# Reading a Modelled Interface on Copper Chaperone PCu(A)C

The target is copper chaperone PCu(A)C from Psychrosphaera; the sequence shown may be one domain of it.

Target sequence: MNKFLTLLIVLTGLYCQSTFALDIEVKNGVVRAPIPGMANTVGYMELTNNSNDNIILTSAKSAVADRVEVHDHIMNDGVMKMVKLDSLTITANETKRFQTGGLHLMFIGLDHKEAMKKTIDVTFIFQDGSEQVVTFNVKSIHQHHH

Starting binder sequence: MSEEEIERILERLEREVEELEEELERRRERGESEDDPEVKRTRRELKRKIRIYASYLFPGGPPDVVDDVLSQ

Predicted complex (target, then binder):
């Protein structure tokens, strides 16, 4: 009788020892509120890889737009130029900062009804096929934002 | 040009665009038609500001991104 109960406790203990770790952490996710009449906007974030392995971001999507792309800026002979990235590698324990004039999310073909909300969800898709949904705040500029 | 300088320019242009849109709304509420010369002038200035804003937000971006801004 006690041997059977001991086995149950051990099995339950092993099952409850499952650990969930967030390998990718997103902070300060923001999307710039679109100017009326613009079909596109940008988003920024801080993206941290908390794992000991490289993590490769391959694409993103959101209900707010037809597509979401990862872009960067390069300097070519003193001229800043946007380039689409097919993938972004975040090395172990690295933080990638998305910012004006650098790495950014490009939201293309906005659904203005969805884009007028205070928050939007962005789904990030990684090379291993995993997905992560992150809530971004819509930045309402210079208005009496409250 | 630094991130902070670009951000300051974008924020200023966003305020200027909002002011022009509010002016167009006030003119519409007063019953001014889209054919009114002052309404037309205000729309041209609005379009010009949006074009400048897009050039800072999407520097060297694909032509379709820029054209989308201007199609309004």
């Amino acid at each position: 009788m006690n041997k059977f109960l001991t086995l149950l406790i051990v099995l339950t203990g092993l099952y409850c020892q499952s650990t969930f770790a967030l390998d990718i952490e997103v902070k300060n996710g923001v999307v710039r509120a679109p100017i009326p009449g613009m079909a596109n906007t940008v988003g920024y974030m801080e993206l941290t890889n908390n794992s000991n392995d490289n993590i490769i971001l391959t694409s993103a999507k959101s209900a707010v737009a037809d597509r979401v792309e990862v872009h960067d800026h390069i300097m070519n002979d003193g001229v800043m130029k946007m380039v689409k990235l097919d993938s972004l590698t975040i090395t172990a324990n690295e933080t990638k900062r998305f910012q004006t004039g650098g790495l950014h999310l490009m939201f293309i073909g906005l659904d203005h009804k969805e884009a007028m909300k205070k928050t939007i969800d962005v789904t990030f898709i990684f090379q291993d096929g995993s997905e992560q949904v992150v809530t971004f705040n819509v930045k309402s500029i210079h208005q009496h934002h409250h | 040009m630094s991130e902070e300088e670009i951000e300051r320019i974008l924020e200023r242009l966003e305020r200027e665009v909002e002011e022009l849109e509010e002016e167009l709304e006030r003119r519409r509420e007063r019953g001014e038609s889209e054919d009114d010369p002052e309404v037309k002038r205000t729309r041209r200035e609005l379009k010009r500001k949006i074009r400048i804003y897009a050039s800072y937000l999407f520097p060297g971006g694909p032509p379709d991104v820029v054209d989308d801004v201007l199609s309004q």

Every structure here, and the direction of every change in binding, is computed and has not been confirmed by measurement.

## The end of helix 2 and the C-terminal loop

Trial 1 makes three edits to the starting design, the first reference: P59F at the end of helix 2, and V65L and D68G in the loop after it. Together they are predicted to be harmless, and the reference stays as it was. Pro59 rests against the target's His73 and Met80 and shares a backbone-to-backbone hydrogen bond with Met82. Phe59 keeps only a side-chain contact with Met82, while the backbone of neighboring Phe58 gains a hydrogen bond to His73. Leu65 grazes Met80 where Val65 touched Met106, and Gly68 makes no lasting contact. The gains and losses may simply offset each other.

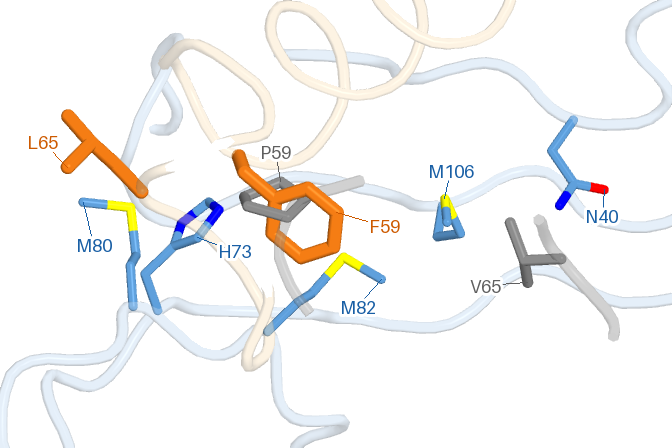
P59F and V65L near target residues Asn40, His73, Met80, Met82 and Met106, with the old side chains gray, the new ones orange and the target's residues blue. Dashes in these pictures mark polar contacts in a single prediction; the text counts only contacts that most of the models share.

## Helix 1 beside Ile141 and His142

Trial 2 combines E18L on helix 1 with Y53W and L57G on helix 2. The set is computed to be highly unfavorable, and it is not carried forward. In the reference, Glu18 hydrogen-bonds to the target's His142, Tyr53 lies against Ile35 and Met38, and Leu57 covers Val42. The model of the edited binder has no reliable placement on the target, so its new contacts cannot be read. One plausible factor is that glycine has no side chain with which to cover Val42, but the trial does not separate the three edits.

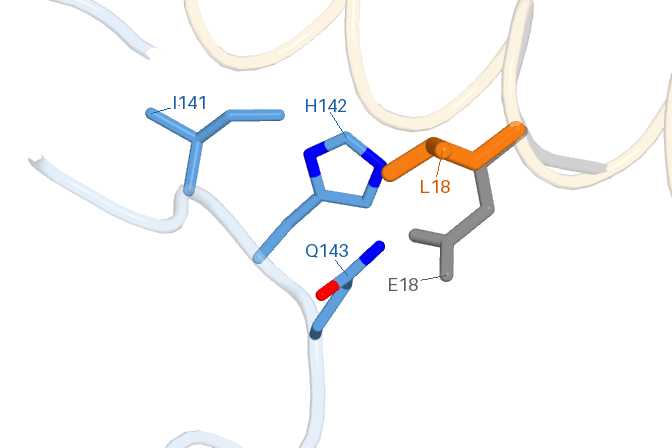
E18L, laid onto the earlier design's pose, near target residues Ile141, His142 and Gln143.

Trial 3 makes one edit, E14Q, in the middle of helix 1. It is predicted to diminish binding, and the reference stands. Glu14 forms a salt bridge with the target's Arg32 and touches Ile141. Gln14 still touches Ile141 and adds Ile35, but the salt bridge is gone. The likely reason is charge: glutamine is nearly the same size as glutamate but neutral, so it cannot pair ionically with arginine.

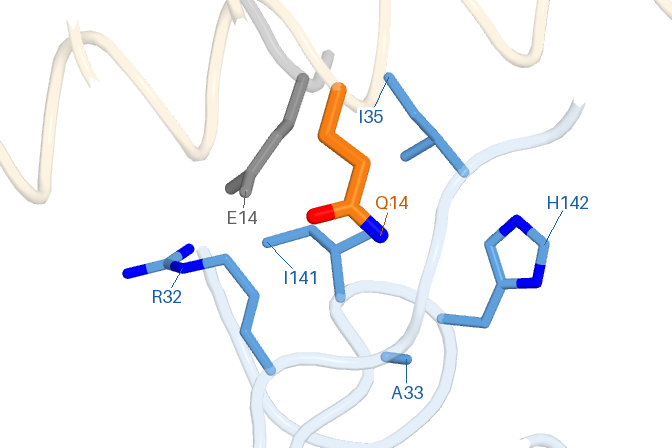
E14Q near target residues Arg32, Ala33, Ile35, Ile141 and His142.

## The middle and end of helix 2

Trial 4 pairs two helix 2 edits, L46M and P59F. Predicted affinity is higher, so both are carried forward into a new reference. Leu46 has no lasting contact with the target, whereas Met46 reaches Pro36, which Val17 now touches too. Phe59 again trades proline's contacts for one with Met82, and Phe58's backbone again bonds to His73. The binder also shifts on the target, losing contacts from Glu3 to Thr100 and from Ile50 to Ile35. Methionine's long, flexible, nonpolar side chain plausibly suits Pro36, but the benefit cannot be divided between the edits.

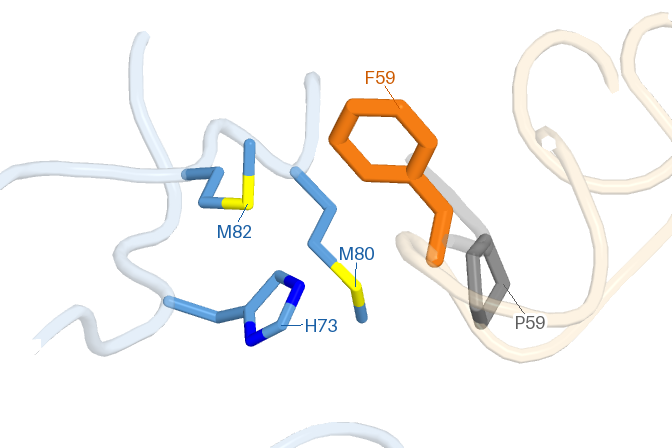
P59F, with the old binder laid onto the new pose, near target residues His73, Met80 and Met82.

Trial 5 tests K47R, also on helix 2. The edit is predicted to be harmless, and the reference is kept. Neither Lys47 nor Arg47 has a lasting contact with the target, and both carry a positive charge, so little change is unsurprising. Phe59 gains a contact with Met80 in this model, without a predicted benefit.

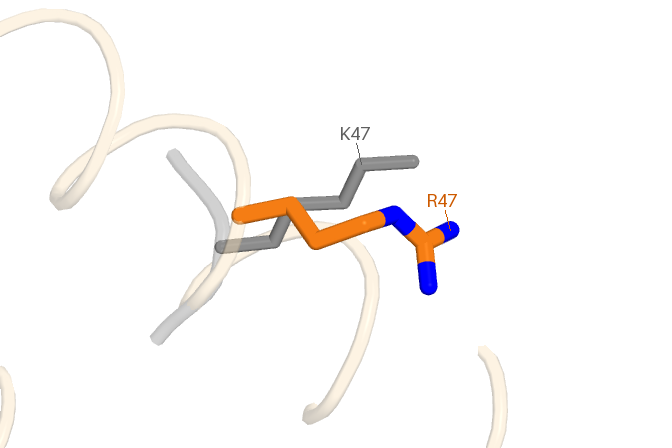
K47R on helix 2, with no target residue close enough to be drawn.

## Helix 1 from Thr100 to Pro36

Trial 6 makes the single edit V17Y on helix 1. It is predicted to be strongly harmful, and Val17 stays. Val17 sits against the target's Ile35 and Pro36; Tyr17 keeps Ile35 but loses Pro36. Glu21 and Met46 lose Pro36 as well, and Glu14 loses Ile35. Tyrosine is much larger than valine, so it may crowd a place where several side chains share one small nonpolar patch. New contacts elsewhere, including Glu18 with His142, do not make up for this in the prediction.

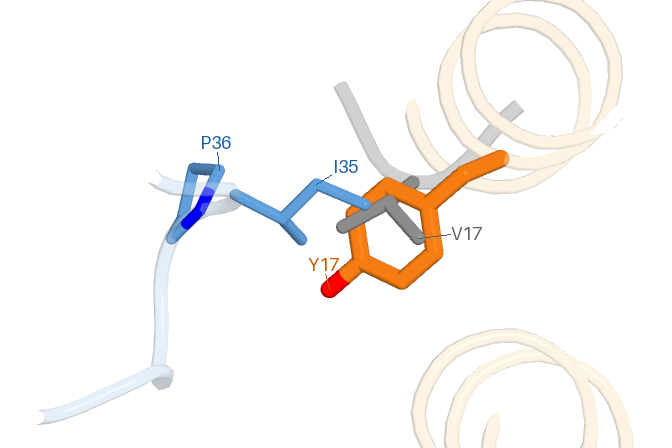
V17Y near target residues Ile35 and Pro36.

Trial 7 joins E14Q on helix 1 to T42V at position 42, near the start of helix 2. The pair is computed to be neither favorable nor unfavorable, and the reference does not change. Gln14 again loses the salt bridge with Arg32 while keeping Ile35 and Ile141. Residue 42 has no lasting target contact before or after. The same E14Q edit is predicted to be harmful in trial 3, so its cost may depend on the surrounding design or be offset by T42V; the contacts do not settle which.

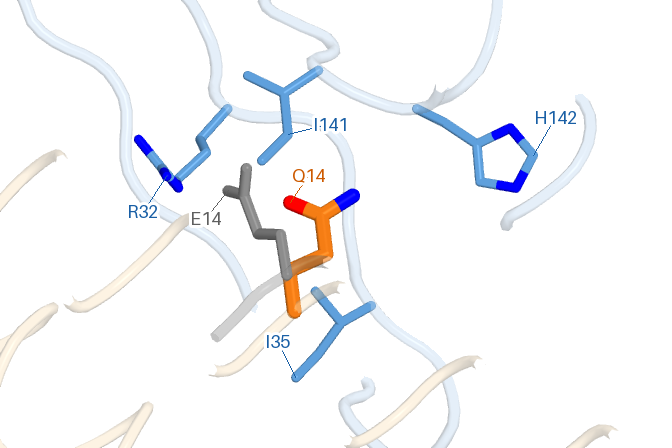
E14Q near target residues Arg32, Ile35, Ile141 and His142.

Trial 8 brings together E3G and E18D on helix 1 and V66Y in the C-terminal loop. This version is predicted to bind worse, and none of its edits is kept. Glu3 forms a salt bridge with the target's Arg97; Gly3, with no side chain to carry a charge, only grazes Thr100. Asp18 gives up Ile141 for a hydrogen bond to His142, and residue 66 has no lasting contact either way. Val17 and Glu21 also lose Pro36. The missing charge at position 3 is a reasonable suspect, though the trial does not isolate it.

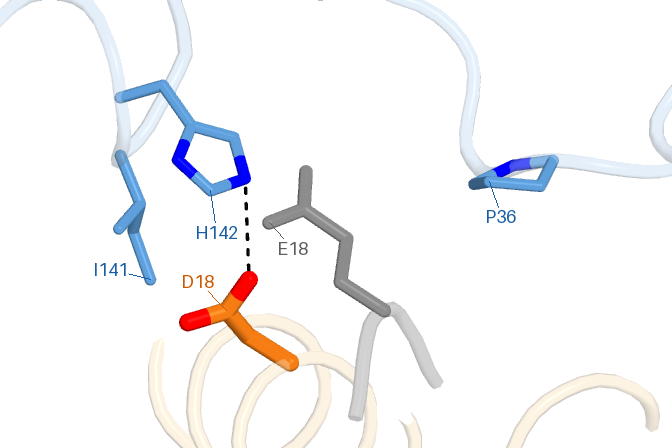
E18D near target residues Pro36, Ile141 and His142.

## The C-terminal loop beside Met80

Trial 9 makes one edit in that loop, V65K. It is predicted to boost binding, and Lys65 joins the reference. Val65 has no lasting target contact here, while Lys65 forms a backbone-to-backbone hydrogen bond with the target's Met80. Asp67 gains a bond of the same kind with Met80 and touches Lys81, and Phe59 gains Met80. Since the new bond at position 65 runs through the backbone, the benefit probably comes from how the loop settles rather than from lysine's side chain gripping the target.

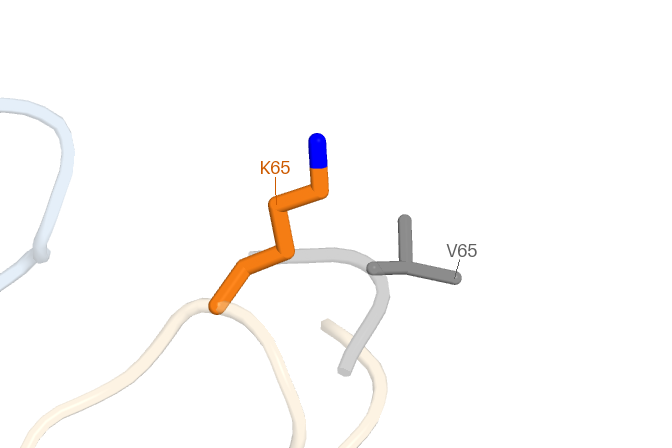
V65K, with the old binder laid onto the new pose and no target residue close enough to be drawn.

Trial 10 combines E21D on helix 1, S55A on helix 2 and D67E in the loop. The combination is predicted to be helpful, and all three edits enter the reference. Asp21 keeps Glu21's contact with Pro36, and residue 55 has no lasting target contact before or after. Glu67 keeps Asp67's backbone bond with Met80 and its contact with Lys81, and its side chain adds a hydrogen bond to the backbone of Met82. Glutamate's longer side chain may explain that extra reach, but the trial does not show which edit brings the gain.

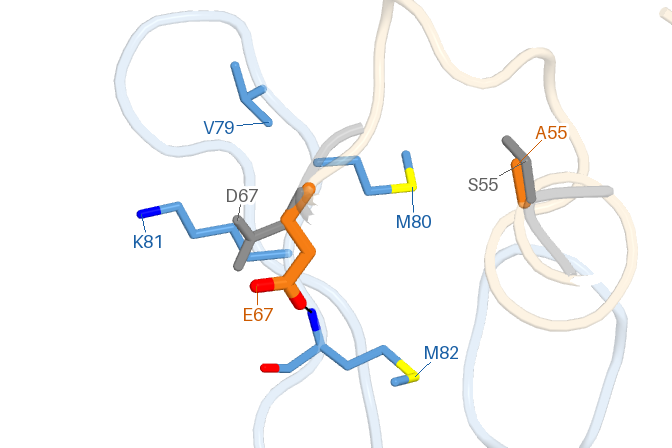
D67E and S55A near target residues Val79, Met80, Lys81 and Met82.

## Helix 2 over Met38 and Val42

Trial 11 sets E18D on helix 1 beside I50L on helix 2. Predicted affinity is essentially unchanged, so the reference remains. Asp18 keeps the hydrogen bond to the target's His142 but loses Pro36. Leu50 keeps Ile50's contacts with Gly37 and Met38 and adds Ile35, while Tyr53 loses a hydrogen bond to Arg32. Leucine and isoleucine are similar in size and equally nonpolar, which fits the small effect.

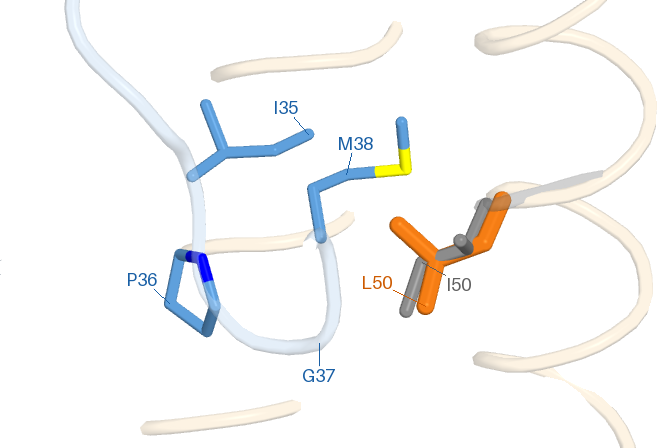
I50L near target residues Ile35, Pro36, Gly37 and Met38.

Trial 12 applies E11Y on helix 1, I50Q on helix 2 and K65W in the loop. Together they are computed to be unfavorable, and the reference is retained. Tyr11 keeps Glu11's contact with Ile141. Gln50 exchanges Gly37 and Met38 for a hydrogen bond to the backbone of Pro36. Trp65 only brushes Val79 and Met80, without lysine's backbone bond, and Glu67 loses its bonds to Met80 and Met82. A polar glutamine is probably a poor replacement beside nonpolar Met38, but the loop's losses may matter as much.

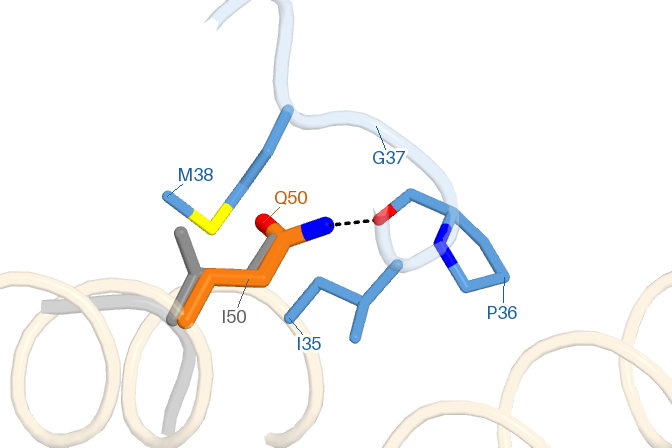
I50Q near target residues Ile35, Pro36, Gly37 and Met38.

Trial 13 alters the tail of the loop with D68G, L70P and S71I. The trio is predicted to make no real difference, and the reference holds. Pro70 gains contacts with the target's Met82 and Met106, Gly68 just grazes Met82, and Ile71 has no lasting contact. Against this, Glu67 loses its side-chain bond to the backbone of Met82. That loss may cancel what Pro70 gains.

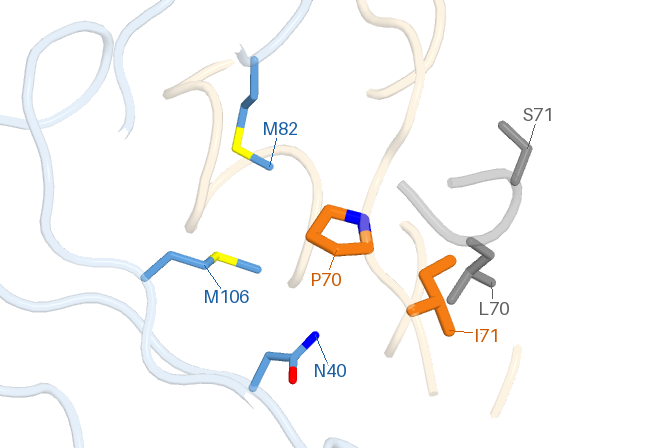
L70P and S71I, with the old binder laid onto the new pose, near target residues Asn40, Met82 and Met106.

Trial 14 introduces I50M and L57E on helix 2 with E67K in the loop. The result is predicted to bind far worse, and the edits are dropped. Glu57 keeps Val42 and gains a salt bridge with Arg32 and a hydrogen bond to Tyr44, yet Glu14 loses its own salt bridge with Arg32. Met50 keeps Gly37 but not Met38. Lys67 loses both hydrogen bonds and the contact with Lys81; two positive charges would be expected to repel. The share of each edit remains unknown.

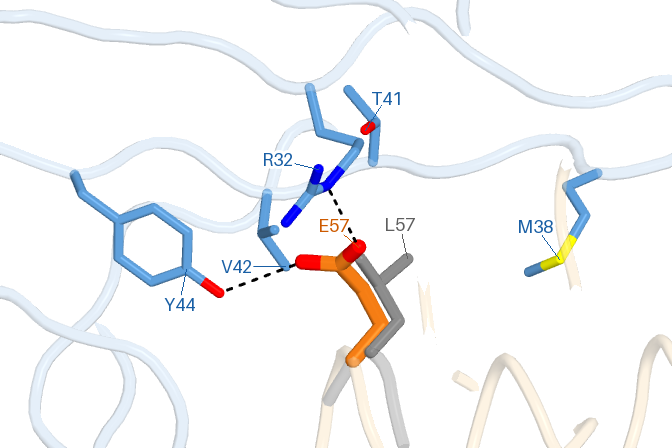
L57E near target residues Arg32, Met38, Thr41, Val42 and Tyr44.

## Pro36, Arg32 and the Met80 strand

Trial 15 makes the single edit M46N on helix 2. It is predicted to be severely harmful, and Met46 stays. Met46 rests against the target's Pro36, whereas the Asn46 model gives no dependable placement from which to read contacts. Asparagine is shorter and polar, so it is likely a poor match for nonpolar Pro36.

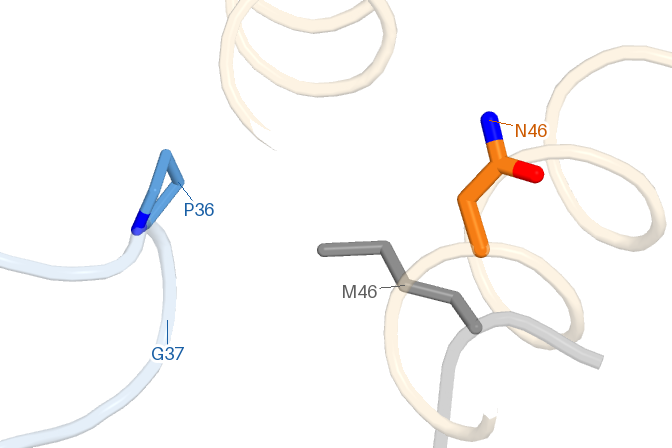
M46N near target residues Pro36 and Gly37.

Trial 16 groups M46L on helix 2 with V66L and E67D in the loop. Predicted affinity is lower, and the reference is unchanged. Leu46 loses Pro36, and Leu66 loses a glancing touch on Val79 and Met80. Asp67 loses every contact Glu67 makes, and Lys65 loses its backbone bond with Met80. Aspartate's shorter reach may contribute, but Asp67 does hold Met80 in trial 9, so it cannot be the whole explanation.

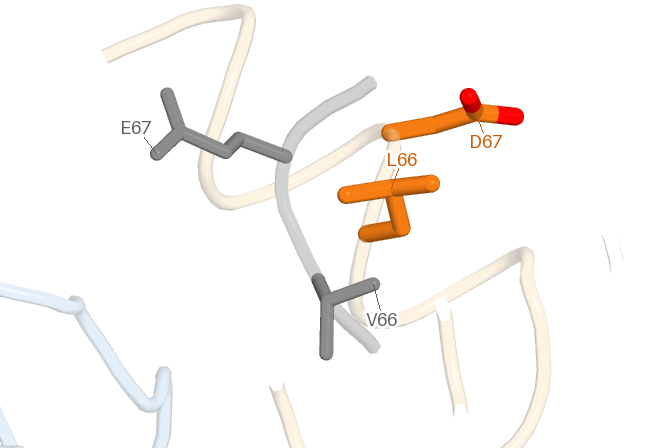
E67D and V66L, with the old binder laid onto the new pose and no target residue close enough to be drawn.

Trial 17 changes E7N and E14Q on helix 1 and E67L in the loop. The triple edit is predicted to diminish binding, and it is not adopted. Glu7 forms salt bridges with the target's Arg32 and Lys139; Asn7 retains only a hydrogen bond to Arg32. Gln14 loses its salt bridge with Arg32, Leu67 loses all of Glu67's contacts, and Lys65 loses Met80. Removing negative charge near two basic residues is a likely part of the cost, alongside the loosened loop.

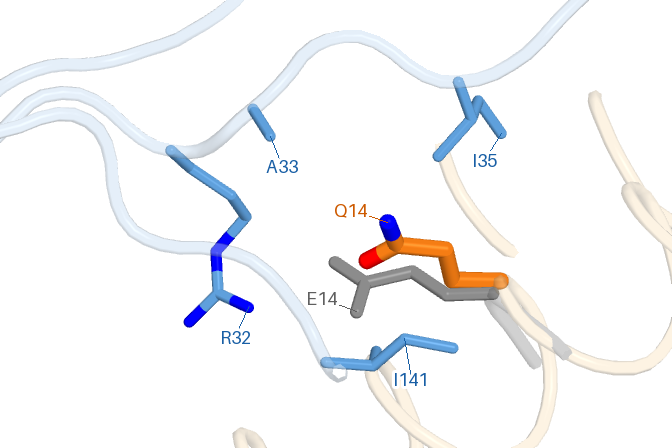
E14Q near target residues Arg32, Ala33, Ile35 and Ile141.

## The final design and what this target wants

The overall best is the reference set in trial 10, carrying L46M, P59F, V65K, E21D, S55A and D67E. It is predicted to bind far better than the starting design.

Final binder sequence: MSEEEIERILERLEREVEELDEELERRRERGESEDDPEVKRTRREMKRKIRIYAAYLFFGGPPDKVEDVLSQ

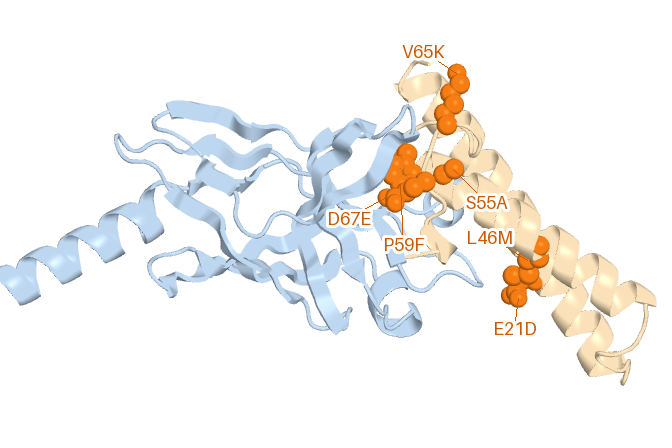
The whole final complex, with the target pale blue, the binder pale orange and the side chains that differ from the start shown as orange spheres.

The predictions favor a nonpolar surface on the binder facing Ile35, Pro36 and Met38. Position 17 suits a compact valine, since tyrosine alone is strongly unfavorable. Position 46 favors methionine: asparagine alone is very costly, and leucine loses Pro36. Position 50 appears to want isoleucine or leucine, and position 57 leucine, though their poorer substitutes were tried only in combinations. Phe58 and Phe59 cover the strands around Met80 and Met82.

Facing Arg32 and Lys139, the predictions favor negative charge at positions 7 and 14. The evidence is less firm here: E14Q is harmful alone but neutral beside T42V, and E7N was never tested by itself.

In the loop, Lys65 is favored, apparently for the backbone bond with Met80. Glu67 looks best next to Lys81 and Met82; lysine, leucine and aspartate all lose its contacts in poorer combinations. What to avoid, then, is bulk at position 17, a short polar side chain at 46, and edits that loosen the loop from Met80.